# Tuning a nanobody against a DUF5069 domain-containing protein

The target was a DUF5069 domain-containing protein from the Terrabacteria group.

Target sequence: MSPENNSSSEEEFQPRPRDLVIGGIPWIARMSDKARAKANGSIGEYIYPCPVDRRVLAELGISAEEFLAMSVQVETDAALVEQVRERRQNPPEAVDA

Starting nanobody, numbered sequentially rather than by an antibody scheme: DVQLVESGGGLVQPGGSLRLSCAASESLSSLKNMAWYRQGPGEQRELVAVIFDNGNTYYADSVKGRFTISRDNAKNMVYLLMSNLRPEDTAVYYCNRLTRSPWGQGTQVTVSS

Computed backbone of the complex, before any changes:
């Protein structure tokens, strides 16, 4: 179990704050914490993708499963930001929300 | 522009197996993370599996334990070994980079008795 949140209590997963911005992109720090927690079974009472996650993902053109895959692969916020930016440079022709 | 050509689809009975292949026009080391997607009749295209540049893999819950993604960098090939196939796996299967390139034609997999 290797959650990427820095402030979580030992017993309960807690993602980073809603207003944290990384690489000029709001929400994705928190969303990536939830995605990783879902992938390793530690998400607890949090929901991924929640309604806000779905709206953000739609704006980014990235599906919830794609973002989860990106989140589990990267080791740093900077690497996550790079993947999100690269994806936005290749706009989808038939991307599912 | 990267060109990706999918092959290996076909008609198979439930419980059967198929191996899909994806030929890439550029080296896989330059393409990085590769993935398989599928689109069933009347459905949206969905992620099935990813093979990351470091060799790690990711699978959608619906295929875990049944599908295996792999890559052969020397041949510029990505594979999807599908086992214990179910009618729900019927779809056109596409490979792509996780950061997306234009889609190929895909390869049809039909699981039917």
């Amino acid at each position: 179990m290797s959650p990427e949140n820095n402030s979580s209590s030992e017993e309960e997963f807690q993602p980073r704050p809603r207003d944290l911005v990384i690489g000029g992109i709001p929400w994705i720090a928190r969303m990536s914490d939830k995605a990783r927690a879902k992938a390793n079974g530690s998400i607890g009472e949090y929901i991924y993708p929640c309604p806000v996650d779905r709206r953000v993902l739609a704006e980014l053109g990235i599906s919830a499963e794609e973002f989860l895959a990106m989140s589990v692969q990267v080791e740093t916020d900077a690497a996550l930001v790079e993947q999100v930016r690269e994806r936005r440079q290749n706009p989808p022709e038939a991307v599912d929300a | 522009d990267v060109q990706l050509v999918e092959s290996g689809g076909g008609l198979v009975q439930p419980g059967g197996s198929l191996r899909l292949s994806c030929a890439a026009s550029e080296s896989l080391s330059s393409l990085k993370n590769m993935a398989w997607y599928r689109q069933g009749p009347g459905e949206q295209r969905e992620l099935v599996a990813v093979i990351f540049d470091n060799g790690n893999t990711y699978y959608a819950d619906s295929v875990k334990g049944r599908f295996t993604i792999s890559r052969d960098n020397a041949k510029n090939m990505v594979y999807l070994l599908m086992s214990n196939l179910r009618p729900e796996d019927t779809a056109v299967y596409y490979c792509n980079r996780l950061t997306r390139s234009p889609w190929g034609q895909g390869t049809q997999v039909t699981v039917s008795s």

Nothing here was measured in a laboratory: the structures and the effects on binding were all predicted by computation.

## CDR2 and the helical surface around A69

The first variant carried Y58N in the binder's CDR2 and underperformed the starting design in silico. Y58 had hydrogen-bonded to the target's E65 and packed against L68 and A69. With asparagine there, the nanobody could not be placed reliably on the target. A short, polar amide probably made a poor substitute for a ring lying against nonpolar side chains. The starting design remained the incumbent, the best design so far.

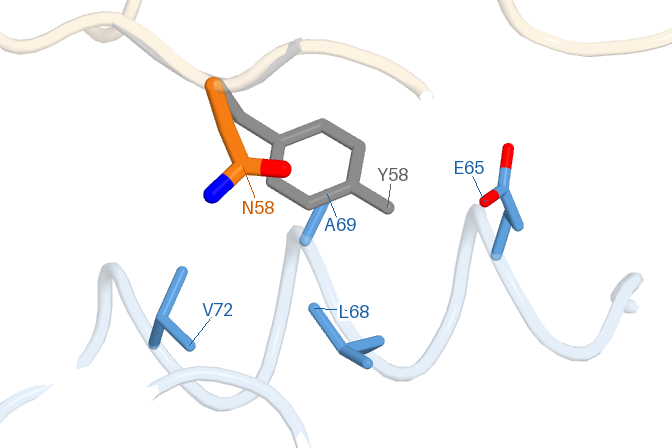
Y58N laid onto the earlier design's pose, with the old side chain in gray, the new one in orange and the target's E65, L68, A69 and V72 in blue. Only one of the repeated predictions is pictured each time, with dashes for its possible hydrogen bonds; the text counts only contacts that most of the models share.

Pairing N56K with Y58L also weakened the modelled interaction. The binder's N56 had made no steady contact with the target, while leucine at 58 removed the hydroxyl available to the target's E65. No dependable pose emerged, and because the edits came together, neither could be blamed alone. The pair was set aside.

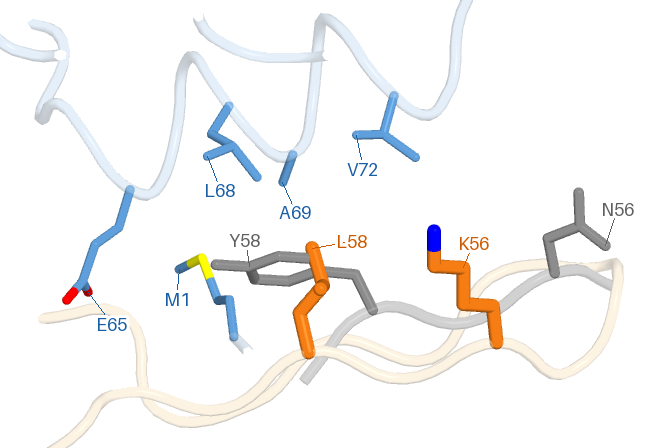
N56K and Y58L, shown with the target's M1, E65, L68, A69 and V72.

## CDR3 and the charged patch at E66, E86 and R87

With T99K in CDR3, the variant underperformed the incumbent in silico. The binder's T99 had packed against the target's E86, so a lysine might have been expected to form a salt bridge. Instead the binding pose became uncertain. A nearby opposite charge helps only when the geometry suits it, and the long lysine may not have fitted where the compact threonine sat.

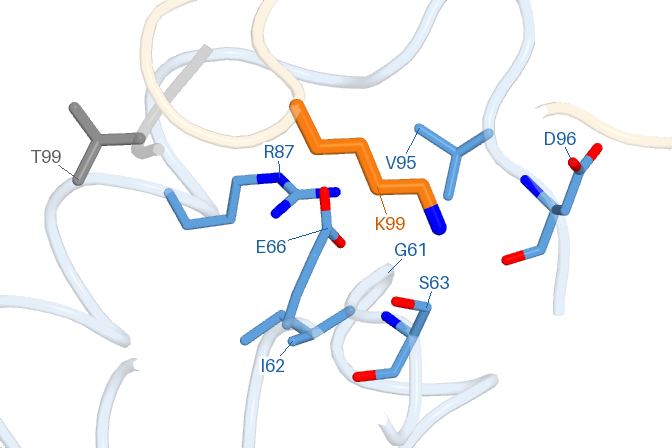
T99K laid onto the earlier design's pose, with target residues including E66, R87, V95 and D96.

The double edit R97T and L98S gave a weaker modelled interaction. The binder's R97 had formed a salt bridge with the target's E86, and L98 had packed against M70. Small hydroxyl-bearing residues could supply neither the charge nor the hydrophobic surface, and the variant had no reliable pose. Either loss, or both, could have been responsible.

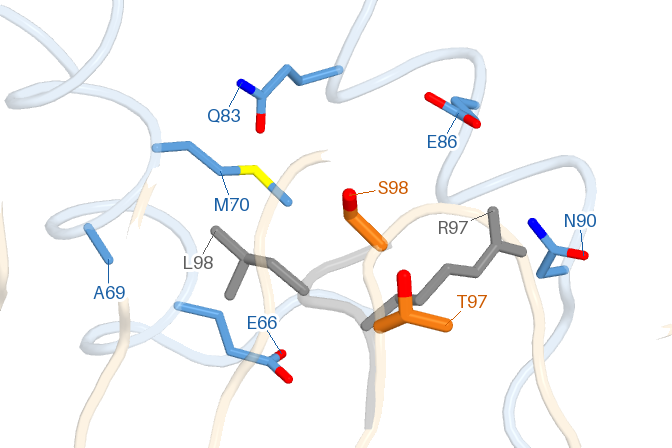
R97T and L98S laid onto the earlier design's pose, with target residues including M70, Q83 and E86.

R100N likewise underperformed in silico. The binder's R100 had formed a salt bridge with the target's E66 and packed against R87, despite the positive charge the two arginines shared. Asparagine removed that possible repulsion, but also the charge and length needed for the bridge, and the pose was no longer well defined. The arginine apparently contributed more than it cost.

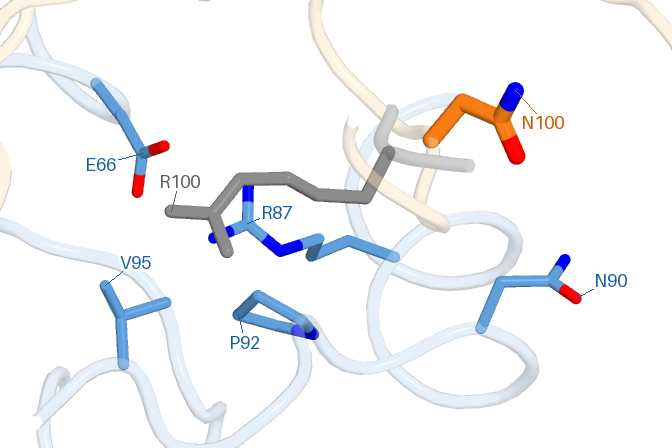
R100N, shown with the target's E66, R87, N90, P92 and V95.

L98A on its own made the modelled interaction weaker. Alanine kept the binder's position 98 nonpolar but removed most of the side chain that had lain against the target's M70, and no trustworthy pose was found. This suggested that the size of the leucine mattered. None of these CDR3 edits was kept.

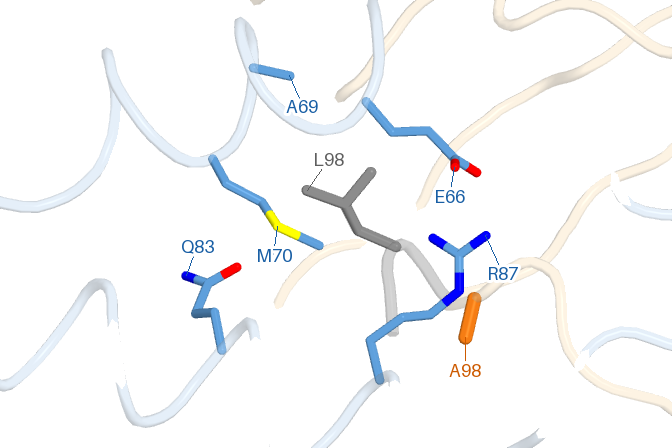
L98A laid onto the earlier design's pose, with the target's E66, A69, M70, Q83 and R87.

## The surroundings of Q73 and the neighbouring loops

A variant combining N33S in CDR1 with F52N in CDR2 outperformed the incumbent in silico by a wide margin. The binder's position 33 only grazed the target's Q73 and Q83, before and after the edit. At 52, phenylalanine had packed against A69 and Q73. Asparagine still packed against Q73, but also made hydrogen bonds with it that involved the backbone of each partner.

Nearby binder residues joined in: V50 packed against Q73, the backbone of N56 hydrogen-bonded to it, and Y58 reached V72. Replacing a bulky ring with a small polar group may have let CDR2 settle around the glutamine, although neither edit was tested alone. Both were carried forward in the new incumbent.

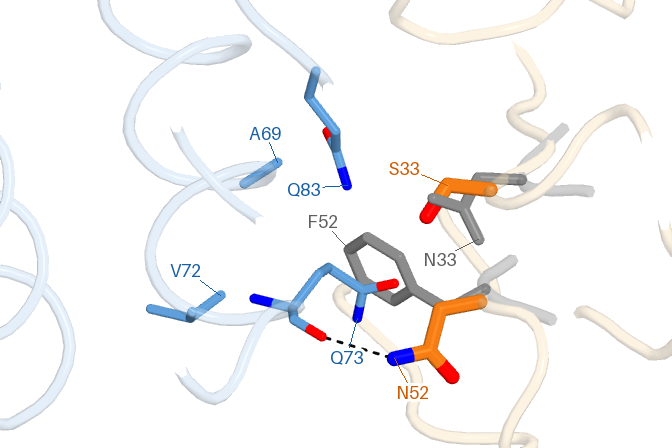
N33S and F52N, shown with the target's A69, V72, Q73 and Q83.

T99I together with R100D made the modelled interaction much weaker. In the incumbent, the binder's T99 packed against the target's Q83 and E86, R100 retained its salt bridge with E66, and both backbones hydrogen-bonded to N90. The variant could not be positioned with confidence. Aspartate reversed the charge facing E66, a plausible cause, but isoleucine also removed the threonine hydroxyl, and the two effects could not be separated.

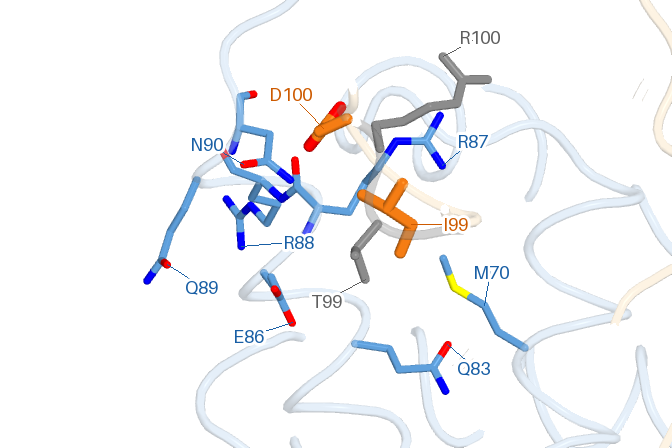
T99I and R100D laid onto the earlier design's pose, with target residues including Q83, E86, R87 and N90.

Y58L, now made alone, outperformed the incumbent in silico. The binder's Y58 had hydrogen-bonded to the target's E65 and packed against E65, L68, A69 and V72, whereas leucine packed only against A69. The contacts therefore did not explain the gain. Perhaps a compact hydrophobic side chain suited the altered CDR2 better than a ring did. L58 joined S33 and N52 in the incumbent.

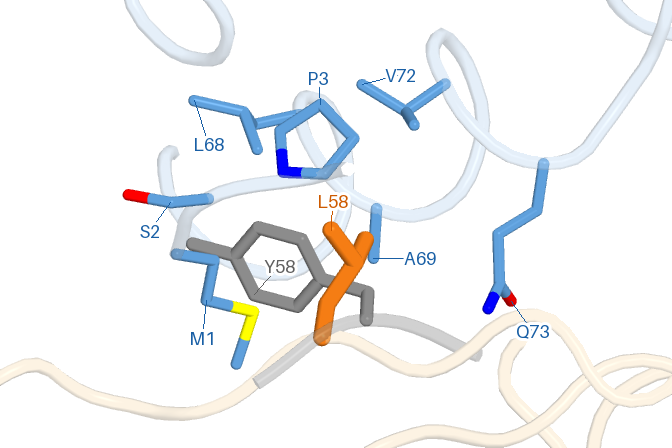
Y58L, shown with target residues including L68, A69, V72 and Q73.

The variant with V50L and L58F underperformed heavily in silico. The binder's L50 packed against the target's Q73 as valine had, and F58 touched L68 as well as A69. Elsewhere, however, N52 lost its hydrogen bond to the backbone of Q73, and the backbone of T99 lost its bond to N90. The added bulk may have disturbed how the nanobody was seated, though it was unclear which edit did so. V50 and L58 stayed.

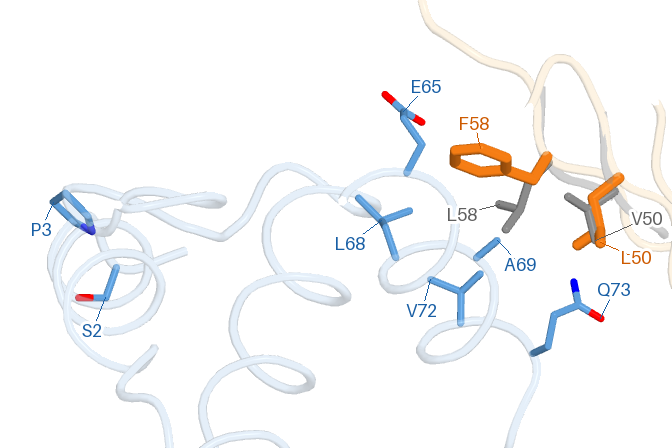
V50L and L58F, shown with target residues including L68, A69, V72 and Q73.

N52G left the modelled interaction essentially unchanged. The binder's N52 had packed against the target's Q73 and hydrogen-bonded to its backbone. Glycine instead bonded to Q73 through its own backbone, while a hydrogen bond that S33 made to Q73 in the incumbent disappeared. That a residue with no side chain did about as well suggested that small size counted for more here than the amide itself. The incumbent kept N52.

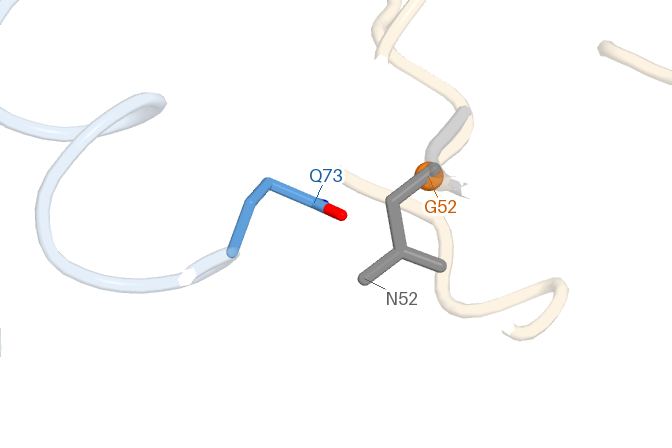
N52G, shown with the target's Q73.

## CDR3 and the loop at N90

When R100N was tried on this incumbent, the modelled interaction became far weaker. The binder lost the salt bridge to the target's E66 and the packing against R87, and N100 packed against N90 instead. The pose shifted, and the backbone of T99 no longer hydrogen-bonded to N90. Asparagine had now underperformed in two backgrounds, supporting the inference that R100 helped hold CDR3 in place.

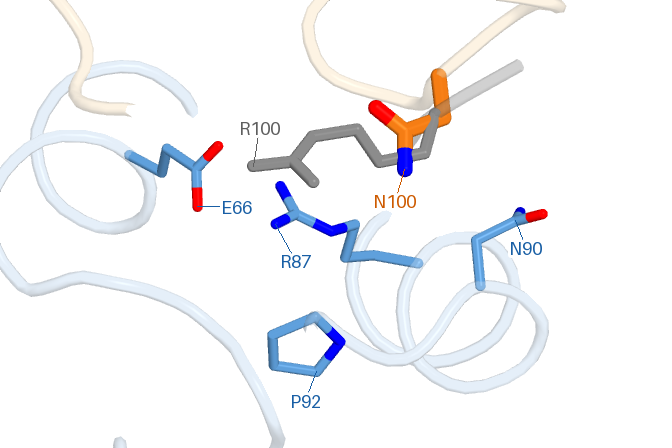
R100N, shown with the target's E66, R87, N90 and P92.

T99R fell far below the incumbent in silico. The binder's T99 had lain against the target's Q83 and E86, with its backbone bonded to N90, and the arginine variant had no reliable pose. As with lysine, offering a positive charge near E86 did not help. Every replacement tried at 99 was larger than threonine, so limited room was a reasonable explanation, though an unproven one. CDR3 stayed as it was.

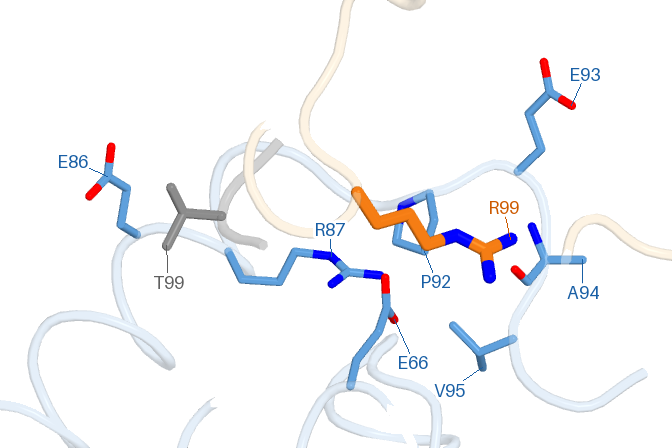
T99R laid onto the earlier design's pose, with target residues including E86, R87 and E93.

## CDR2 along A69, V72 and Q73

Y59W weakened the modelled interaction and was not kept. Neither tyrosine nor tryptophan at this binder position touched the target steadily, so the contacts offered no explanation. An indirect effect on the shape of CDR2 was possible.

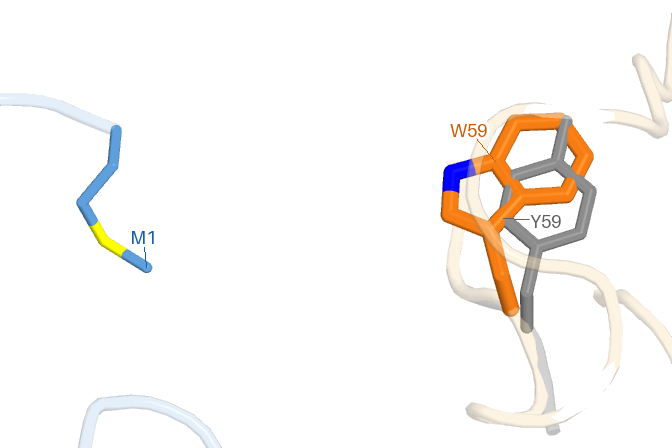
Y59W, shown with the target's M1.

The N52Q variant underperformed the incumbent in silico by a large margin. Glutamine at the binder's position 52 still packed against the target's Q73, but lacked the hydrogen bond that asparagine had made to its backbone. V50 also lost its packing against Q73, and N56 its backbone hydrogen bond. The same amide on a side chain one methylene longer seemed to hold the loop away from the target. This fitted the results with asparagine and glycine, and N52 was retained.

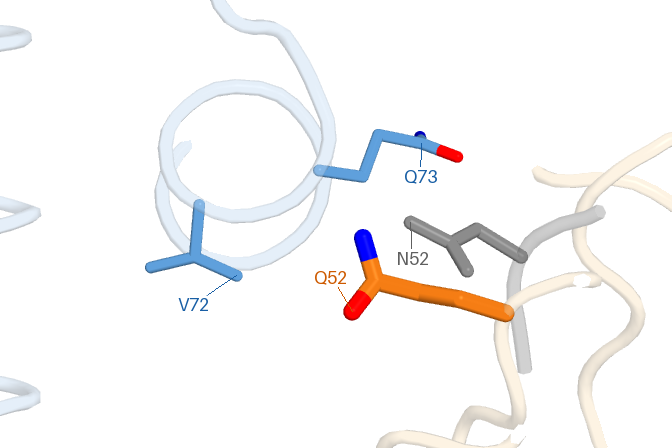
N52Q, shown with the target's V72 and Q73.

With L58W, the modelled interaction got weaker. Tryptophan packed against the target's E65, L68, A69 and V72, where the binder's leucine had touched only A69. As with tyrosine, covering more of the helix did not bring a better prediction. With S33 and N52 in place, position 58 appeared to favor a moderate aliphatic side chain over an aromatic one, and leucine stayed.

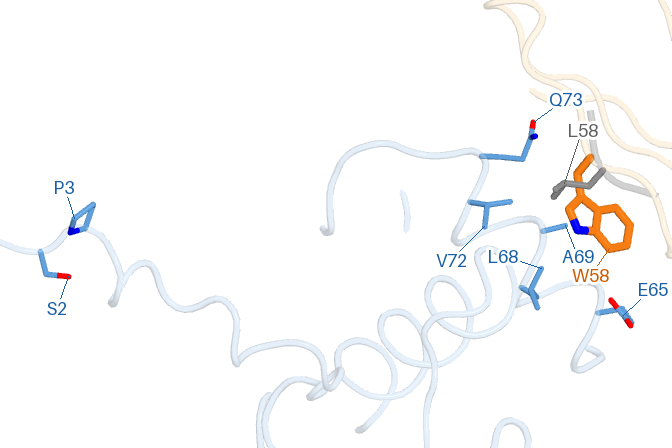
L58W, shown with target residues including E65, L68, A69 and V72.

N56K outperformed the incumbent in silico and was carried forward. The binder's N56 had engaged the target only through a backbone hydrogen bond to Q73. Lysine preserved that bond, packed against V72 and hydrogen-bonded to the backbone of V72. Its long hydrocarbon stem and terminal amine probably suited a spot offering both a nonpolar side chain and a backbone carbonyl.

N56K and Y58L had underperformed together in the starting design, yet each helped once N33S and F52N were present. Their value thus appeared to depend on how the surrounding loops met Q73.

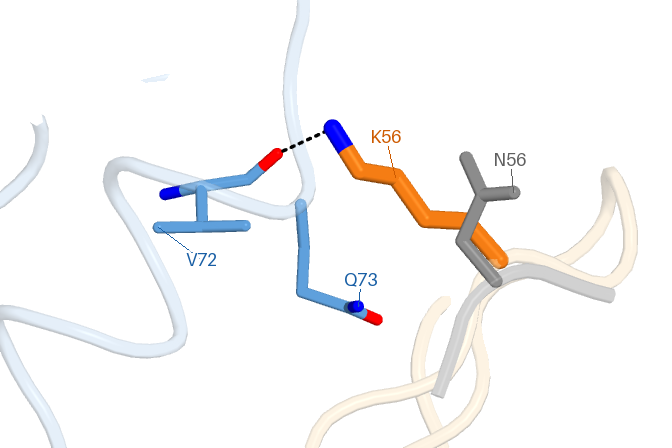
N56K, shown with the target's V72 and Q73.

## The interface as a whole

The best design carried N33S, F52N, N56K and Y58L. It far outperformed the starting nanobody in silico, and its interface was predicted with confidence.

Final sequence: DVQLVESGGGLVQPGGSLRLSCAASESLSSLKSMAWYRQGPGEQRELVAVINDNGKTLYADSVKGRFTISRDNAKNMVYLLMSNLRPEDTAVYYCNRLTRSPWGQGTQVTVSS

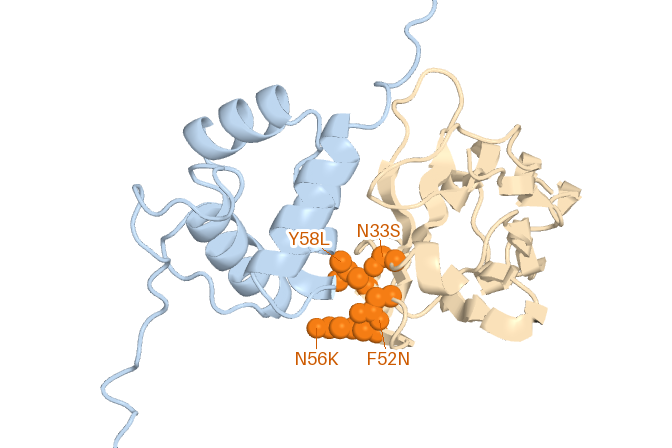
The whole final complex, with the target in pale blue, the binder in pale orange and the side chains that differ from the start as orange spheres.

## What this target wants from a binder

The predictions favored a close fit around the target's Q73, which in the final design was hydrogen-bonded by the binder's S33, N52 and K56 and packed against by V50. Position 52 did best when small, as asparagine or glycine. Once S33 and N52 were present, the predictions favored leucine at 58 against A69 and lysine at 56 against V72.

In CDR3, they favored the original residues: a positive R97 for the target's E86, a sizeable hydrophobic L98 against A69 and M70, a compact T99 beside Q83 and E86, and a long, positive R100 that bridged E66 and E93 in the final model. The backbone of this loop also bonded to R87 and N90. The framework contributed through Y37 at E66, L47 at E65 and E66, and W103 at E93, although none of these was varied.

The predictions argued against glutamine at 52, aromatic bulk at 58 in the altered CDR2, tryptophan at 59, shortening L98, long basic residues at 99 and removing the positive charge at 100. Overall, they favored side chains sized to their sites over those that simply touched more of the target.